User: What is the target, and where does the binder sit?

Expert: The target is HipA, a bacterial serine/threonine-protein kinase. The site combines helical residues, a stretch of loop and a second nearby patch. Structures and binding changes here are all computed, with none measured.

User: Here is the target sequence: MKRIARVNISGQLVGFLEEESGRTSFAYTNNWLSHPDAQPVSLTLPLRIEPYTYDGLHPFFENLLPEGWLFDIASKKLKISKDDPFGMLVATCADCVGAVEIVPANTAEVVP

And the starting minibinder, with 92 residues: SSREDDLRFVLRILEQLIKHRGEPSVKKNAAFFIRMLKRLGLSKEDYARLRRLLREKGSPYYREIEKLIDLIEENQNITPEEFFEEFKRIVQ

Structure prediction before any mutation:
């Protein structure tokens, strides 16, 4: 079952993060890539057309998660499996550090 | 109630941050805490309740937790980086 999240910078949609069976794919939208003020979400995710695929979360997204004992506490409070880092990410990063936001989405919201 | 659960969550994290202050993950976890704290949007009354919970439960880190509660209540817009610098000074 595929899960999808919007990735925003300062309220602007820049891309989509998709997850299925522990694999993730991040892609910038064409609209963002052509935006005059376009900037990457991270120096480790430069602007490009091709998706970034990972077994698990790309390090940029993984770094937004809690670790160890705090992941455990958050997992219990939010009722999110310890084996579900994508779920934790979307549950906790709707208003993340540096104006980056990760917001749940559905398939109909995905744009090239 | 969900608000009392929120306050217990905050208190537990503050205590655990202090307990684990020497671990590599503490900076990242402190940043996560500040993000969650902003989302909870604690009121003045919530902070009073938080202090009551601390008094009732106690802690080996009671004094440090009090200082951290003062810090976050007085600095509602504190950044994760600012919090971590003050955290280190308070808990040494």
């Amino acid at each position: 079952m595929k899960r999808i999240a919007r990735v925003n910078i300062s309220g602007q949609l820049v891309g989509f993060l998709e997850e299925e069976s522990g694999r993730t794919s991040f892609a910038y939208t064409n609209n963002w890539l052509s935006h005059p003020d376009a900037q990457p979400v991270s120096l480790t995710l430069p602007l490009r057309i091709e998706p970034y695929t990972y077994d698990g979360l790309h390090p940029f997204f993984e770094n937004l998660l809690p670790e160890g004992w705090l992941f455990d506490i958050a997992s219990k409070k939010l009722k999110i499996s310890k084996d579900d880092p994508f779920g934790m990410l979307v549950a906790t990063c709707a208003d993340c550090v540096g104006a980056v936001e990760i917001v749940p989405a559905n398939t109909a919201e995905v744009v090239p | 109630s969900s608000r009392e659960d929120d306050l217990r969550f905050v208190l537990r994290i503050l205590e655990q941050l202090i307990k684990h202050r020497g671990e590599p993950s503490v900076k990242k976890n402190a940043a996560f805490f500040i993000r969650m704290l902003k989302r909870l949007g604690l009121s003045k009354e919530d902070y009073a309740r938080l202090r009551r919970l601390l008094r009732e439960k106690g802690s080996p880190y009671y004094r440090e937790i009090e200082k951290l509660i003062d810090l976050i209540e007085e600095n509602q817009n504190i950044t994760p980086e600012e919090f971590f610098e003050e955290f280190k000074r308070i808990v040494q």

Expert: The binder's first helix lies along target W69, L70, I73 and K77. Its second helix reaches from the target's E62 to E67 stretch across to the patch around T92. Each candidate is compared with the reference, the best design so far, which begins as this starting sequence.

User: Binder R39, in the second helix, hydrogen-bonds to the backbone of target A91 and rests against T92. Does R to Q at position 39 improve or worsen binding?

Expert: Neither; the prediction looks neutral, so the reference stays. Glutamine bonds to the T92 backbone instead, and binder M36 picks up target L78. One backbone bond seems to substitute for another.

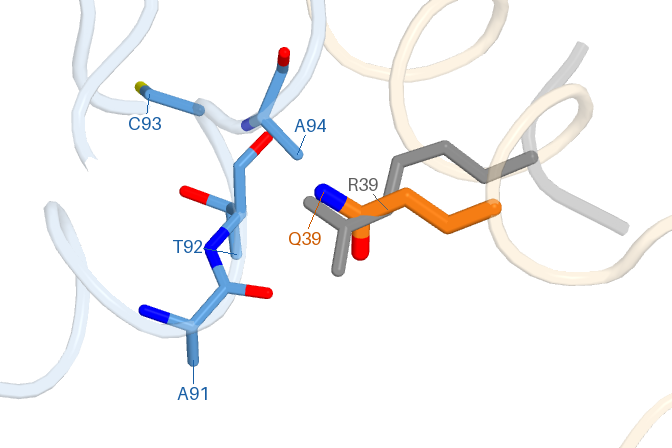
R to Q at position 39 near target A91, T92 and A94, with the old side chain gray, the new one orange and target residues blue. Each close-up shows one of several predicted models, with close polar atoms joined by dashes; the discussion ignores those that don't recur across predictions.

User: Is R to A at position 39, replacing that same arginine, predicted to give the better binder?

Expert: No, it is predicted worse and is dropped. Alanine has no lasting target contact, and binder M36 loses T92. The position probably needs reach and a hydrogen-bonding tip, which arginine and glutamine share.

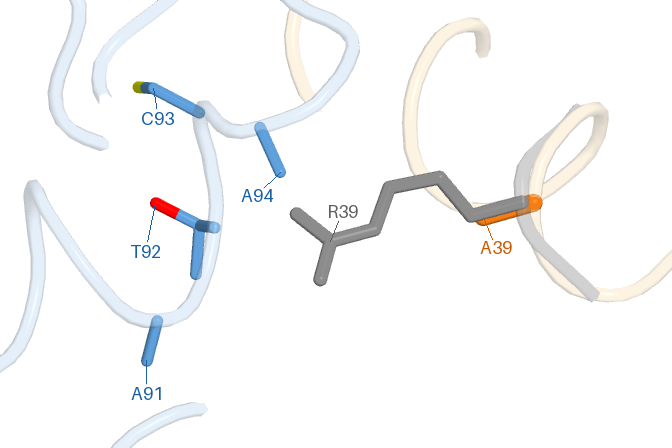
R to A at position 39, beside target A91, T92 and A94.

User: Binder N29, in the second helix, bonds to the backbone of target E67 and touches W69 and L70. Does N to T at position 29 strengthen binding?

Expert: No, predicted binding gets far weaker, and the edit is discarded. The candidate cannot be placed on the target with confidence. Threonine is polar, but its shorter, branched shape may be unable to reproduce asparagine's bond.

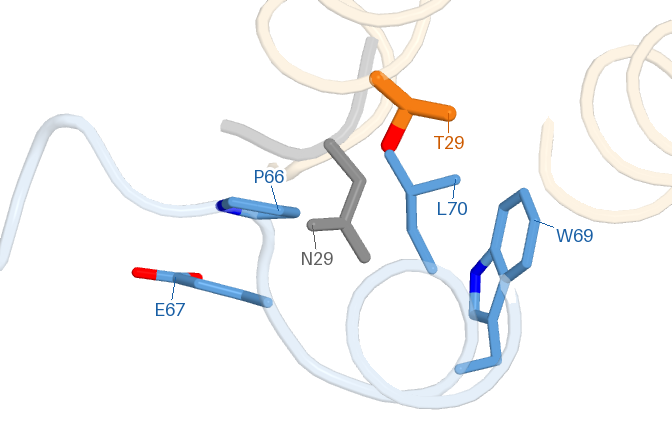
N to T at position 29, with target P66, E67, W69 and L70.

User: Binder S25, early in the second helix, sits against target E67. Would S to G at position 25 tighten or loosen the grip?

Expert: Neither, by prediction, and serine stays. Glycine only grazes E67, suggesting that the serine side chain contributes little.

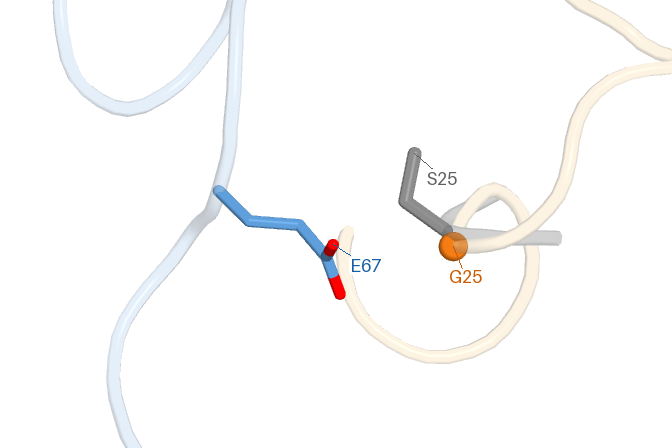
S to G at position 25, next to target E67.

User: Binder I13, in the first helix, lies against target W69 and L70. What's the effect of I to Y at position 13?

Expert: Negative, as modelled, so isoleucine stays. Tyrosine touches L70 but not W69. Binder Q16 shifts from W69 to L70 and I73, and L17 also loses W69. Binder K28 meets target P66 but gives up its bond to E62. The bulky ring probably disrupts the fit around W69.

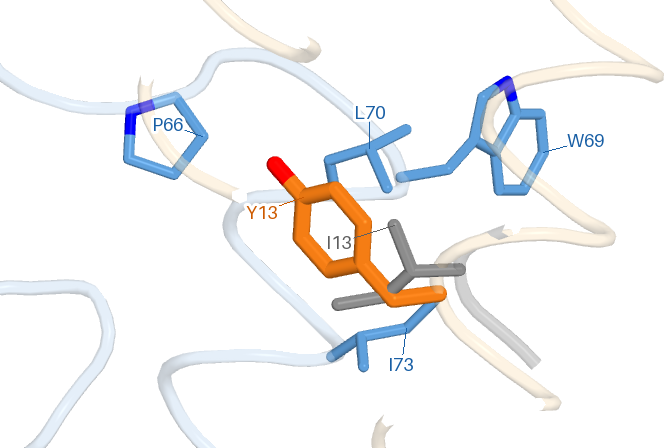
I to Y at position 13, among target P66, W69, L70 and I73.

User: Binder F32, in the second helix, nestles among target P66, L70, A74 and T92. How does F to W at position 32 change affinity?

Expert: It is predicted to raise it, and this candidate becomes the reference. Tryptophan touches the same residues, so the contacts alone don't explain the gain. Its larger ring may fill this mostly nonpolar hollow more completely.

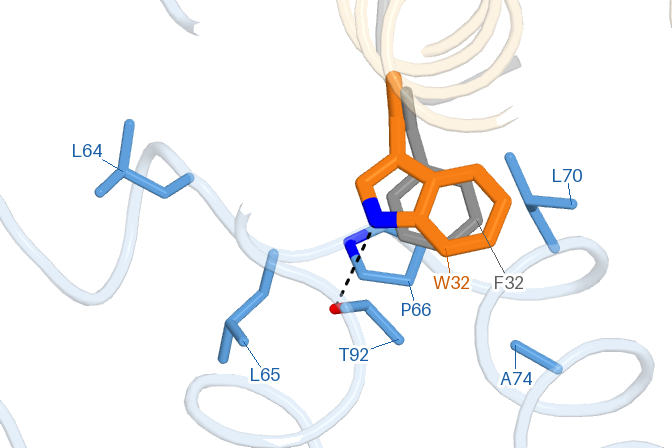
F to W at position 32, with target P66, L70, A74 and T92.

User: Binder K28, in the second helix, bonds to the backbone of target E62 and L65, touches N63 and forms a salt bridge with E67. Can you tell me whether K to I at position 28 helps or hurts?

Expert: It looks neutral in the prediction, and lysine is retained. Isoleucine keeps only a contact with E67. Lysine's polar bonds may barely repay the cost of taking its charge out of water.

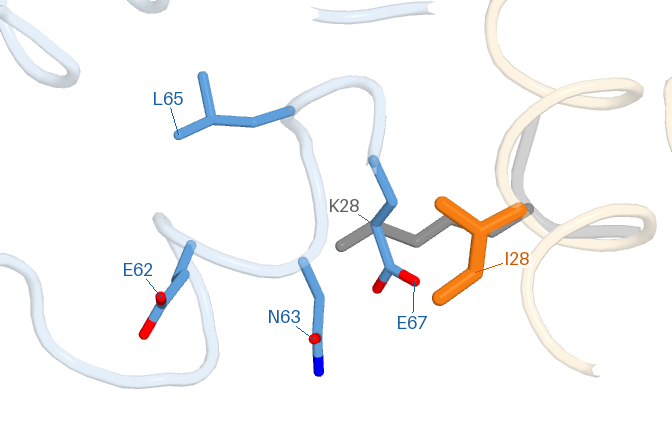
K to I at position 28, facing target E62, N63, L65 and E67.

User: Binder D6, in the first helix, forms a salt bridge with target K77. Is D to P at position 6 predicted to bind better?

Expert: No, it is predicted worse, so the reference holds. Proline makes no persistent contact, and binder S1 loses its hydrogen bond to K77. The lost charge pair may be responsible, though proline could also distort the helix.

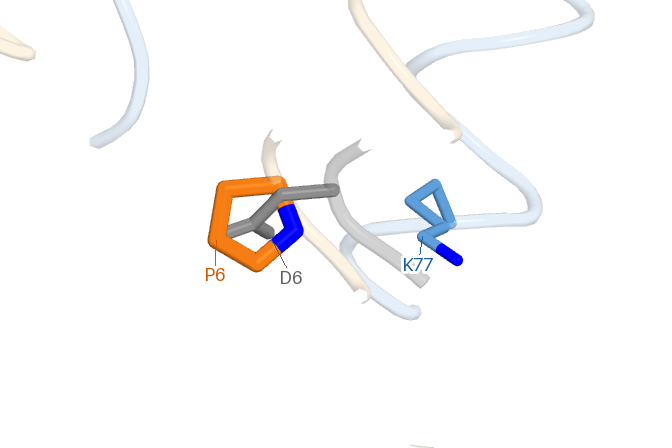
D to P at position 6, opposite target K77.

User: Next door, binder D5 only brushes target K77. Does D to W at position 5 strengthen binding?

Expert: No, computed binding gets weaker, and aspartate stays. Tryptophan also just skims K77, so the contacts offer no explanation. Removing a negative charge near that lysine is one possibility.

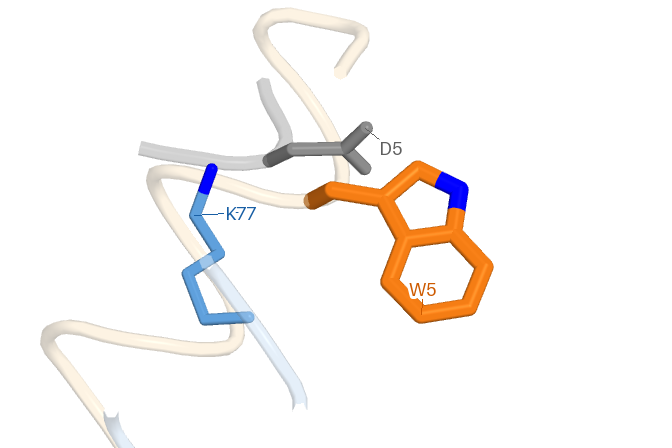
D to W at position 5, near target K77.

User: Back to binder N29, bonded to the target's E67 backbone beside W69 and L70. Would N to V at position 29 tighten or loosen the grip?

Expert: It is expected to loosen it greatly, and is set aside. As with threonine, no reliable bound arrangement emerges. Valine's side chain cannot hydrogen-bond, and both replacements branch close to the backbone, so asparagine's amide and shape may both matter.

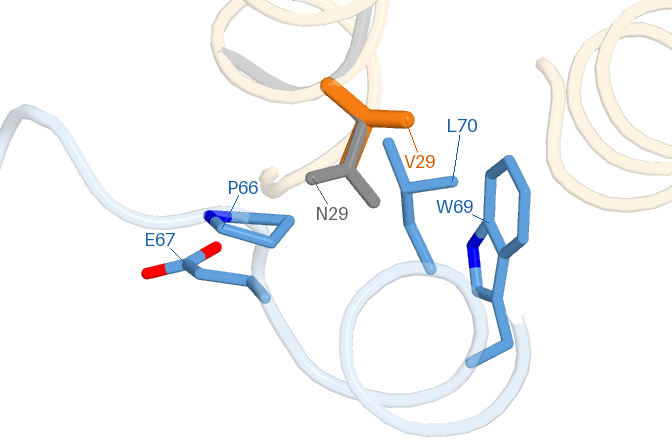
N to V at position 29, laid onto the earlier design's pose, with target P66, E67, W69 and L70.

User: Binder E23, in the loop between the two helices, has slight contact with target W69. What's the effect of E to P at position 23?

Expert: Neutral, the prediction says, leaving the reference unchanged. Proline has no stable target contact, binder I13 regains W69, and binder S1 loses its bond to K77. A peripheral loop probably accommodates proline easily.

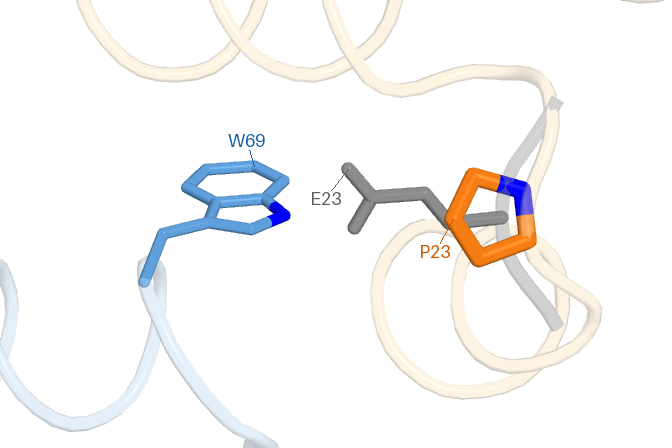
E to P at position 23, near target W69.

User: Binder M36, in the second helix, leans on target T92. How does M to Q at position 36 change affinity?

Expert: Predicted affinity rises, making this the reference, with W32 and Q36 together. Glutamine keeps the contact and adds a hydrogen bond to the T92 backbone, while binder W32 now also reaches target L65. An amide of similar length to methionine likely suits this accessible backbone.

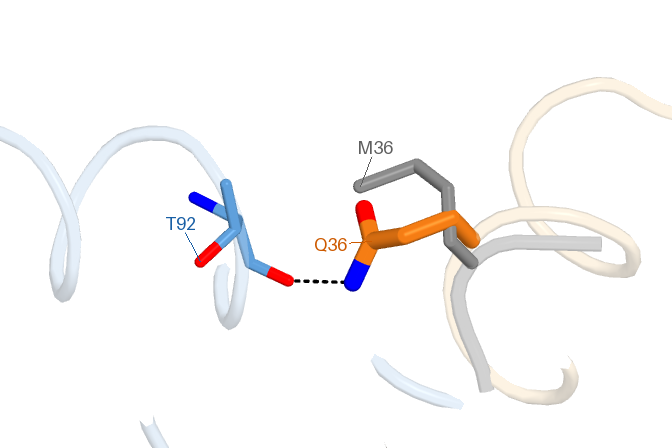
M to Q at position 36, against target T92.

User: Binder W32 now touches target L65, P66, L70, A74 and T92, and hydrogen-bonds to T92. Does W to F at position 32 improve or worsen binding?

Expert: It worsens it in the prediction, so tryptophan stays. Phenylalanine loses L65 and the T92 bond, and binder R39 loses its bond to target A91. Tryptophan's size and ring NH seem useful even with Q36 present.

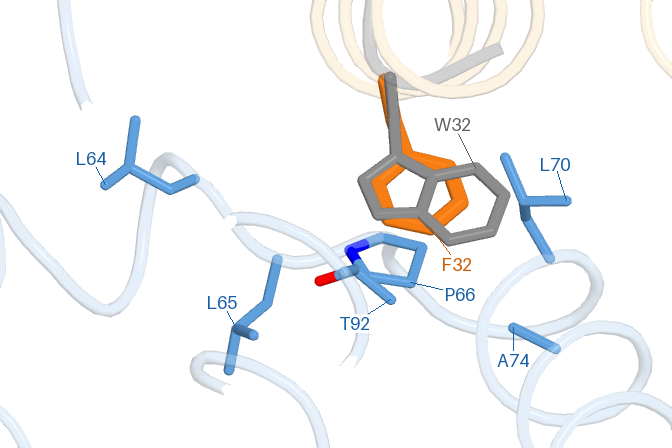
W to F at position 32, with target L65, P66, L70, A74 and T92.

User: Binder Q36 touches target T92 and bonds to its backbone. Is Q to S at position 36 predicted to be the better binder?

Expert: No, predicted worse, and glutamine remains. Serine holds no steady contact with the target. It is polar, but apparently too short to span the gap.

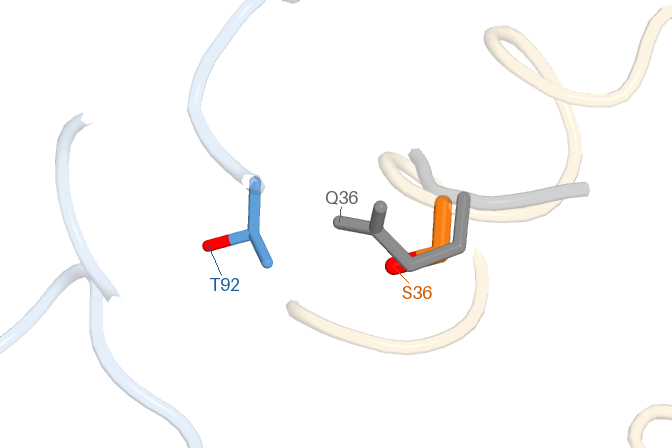
Q to S at position 36, across from target T92.

User: In this reference, binder I13 touches target L70. Does I to V at position 13 strengthen binding?

Expert: No, modelled binding stays about the same, as does the reference. Valine still meets L70. Taken with the tyrosine result, this suggests that a compact nonpolar side chain fits here.

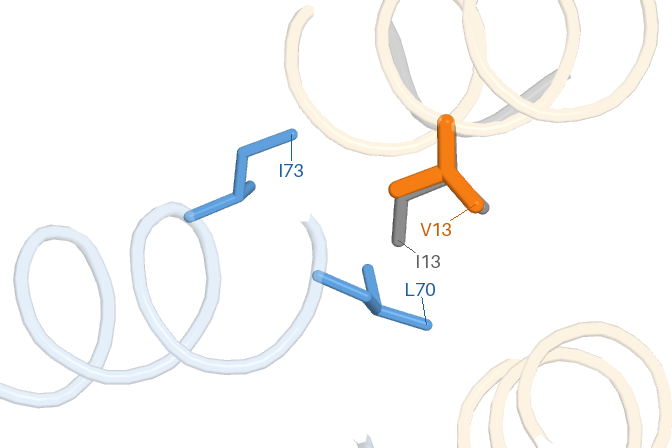
I to V at position 13, beside target L70 and I73.

User: Binder K38, in the second helix, lies against target V97. Would K to Y at position 38 tighten or loosen the grip?

Expert: Neither, going by the prediction, so lysine stays. Tyrosine finds no lasting contact, which suggests that the touch on V97 matters little.

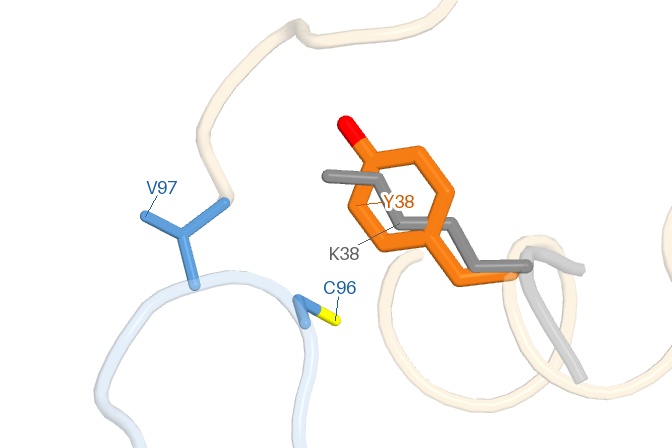
K to Y at position 38, near target C96 and V97.

User: Binder S25 still sits against target E67. What's the effect of S to Y at position 25?

Expert: Strongly negative, as predicted, and the edit is not kept. Tyrosine only skims target E67, W69 and L70. Binder L17 and N29 lose W69, and K28 swaps its backbone bond to E62 for one to N63. Binder F9 and Q16 gain target A74 and I73, respectively. Since glycine is tolerated, the ring probably crowds the interface and shifts the binder.

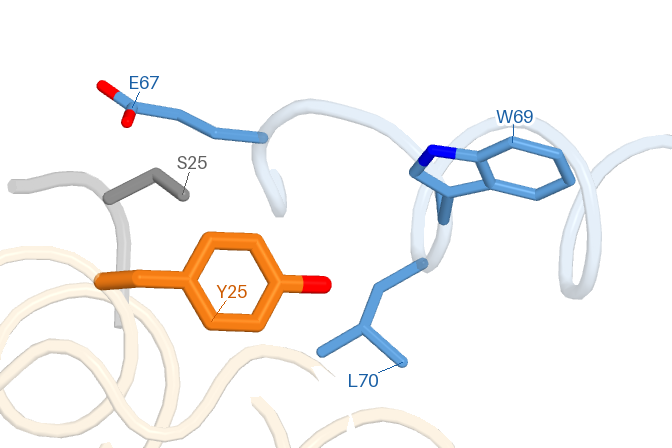
S to Y at position 25, with target E67, W69 and L70.

User: Which design comes out best overall?

Expert: The one with F to W at position 32 and M to Q at position 36. It is predicted to bind far better than the start, with a confidently modelled interface.

Its sequence is: SSREDDLRFVLRILEQLIKHRGEPSVKKNAAWFIRQLKRLGLSKEDYARLRRLLREKGSPYYREIEKLIDLIEENQNITPEEFFEEFKRIVQ

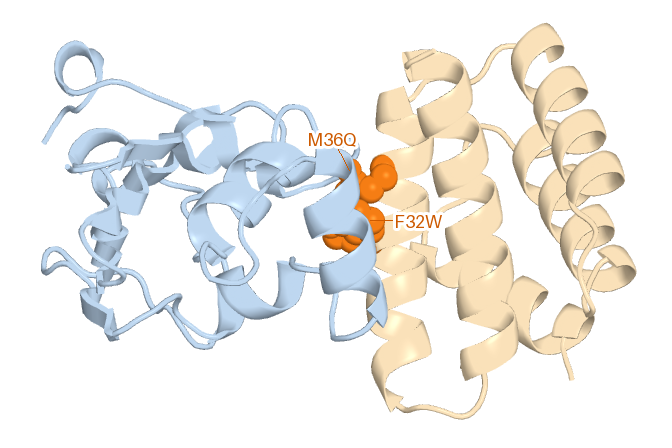
The final complex, with the target pale blue, the binder pale orange and the side chains that differ from the start as orange spheres.

User: So what does this target want from a binder?

Expert: The predictions favor a second helix that combines a snug fit with hydrogen bonds to the target's backbone. That means asparagine at binder position 29 for target E67, tryptophan at 32 for the hollow lined by P66, L70, A74 and T92, and long polar side chains near T92: glutamine at 36, and arginine or glutamine at 39.

On the first helix, they favor isoleucine or valine at 13 against target L70, and aspartates at 5 and 6 near K77. Binder F9, R12, Q16, L17 and H20 also cover the target's W69, I73 and K77, but no candidate edits them. Positions 23, 28 and 38 tolerate the replacements tried.

They argue against bulky rings at binder positions 5, 13 and 25, proline at 6, threonine or valine at 29, and short side chains at 36 and 39.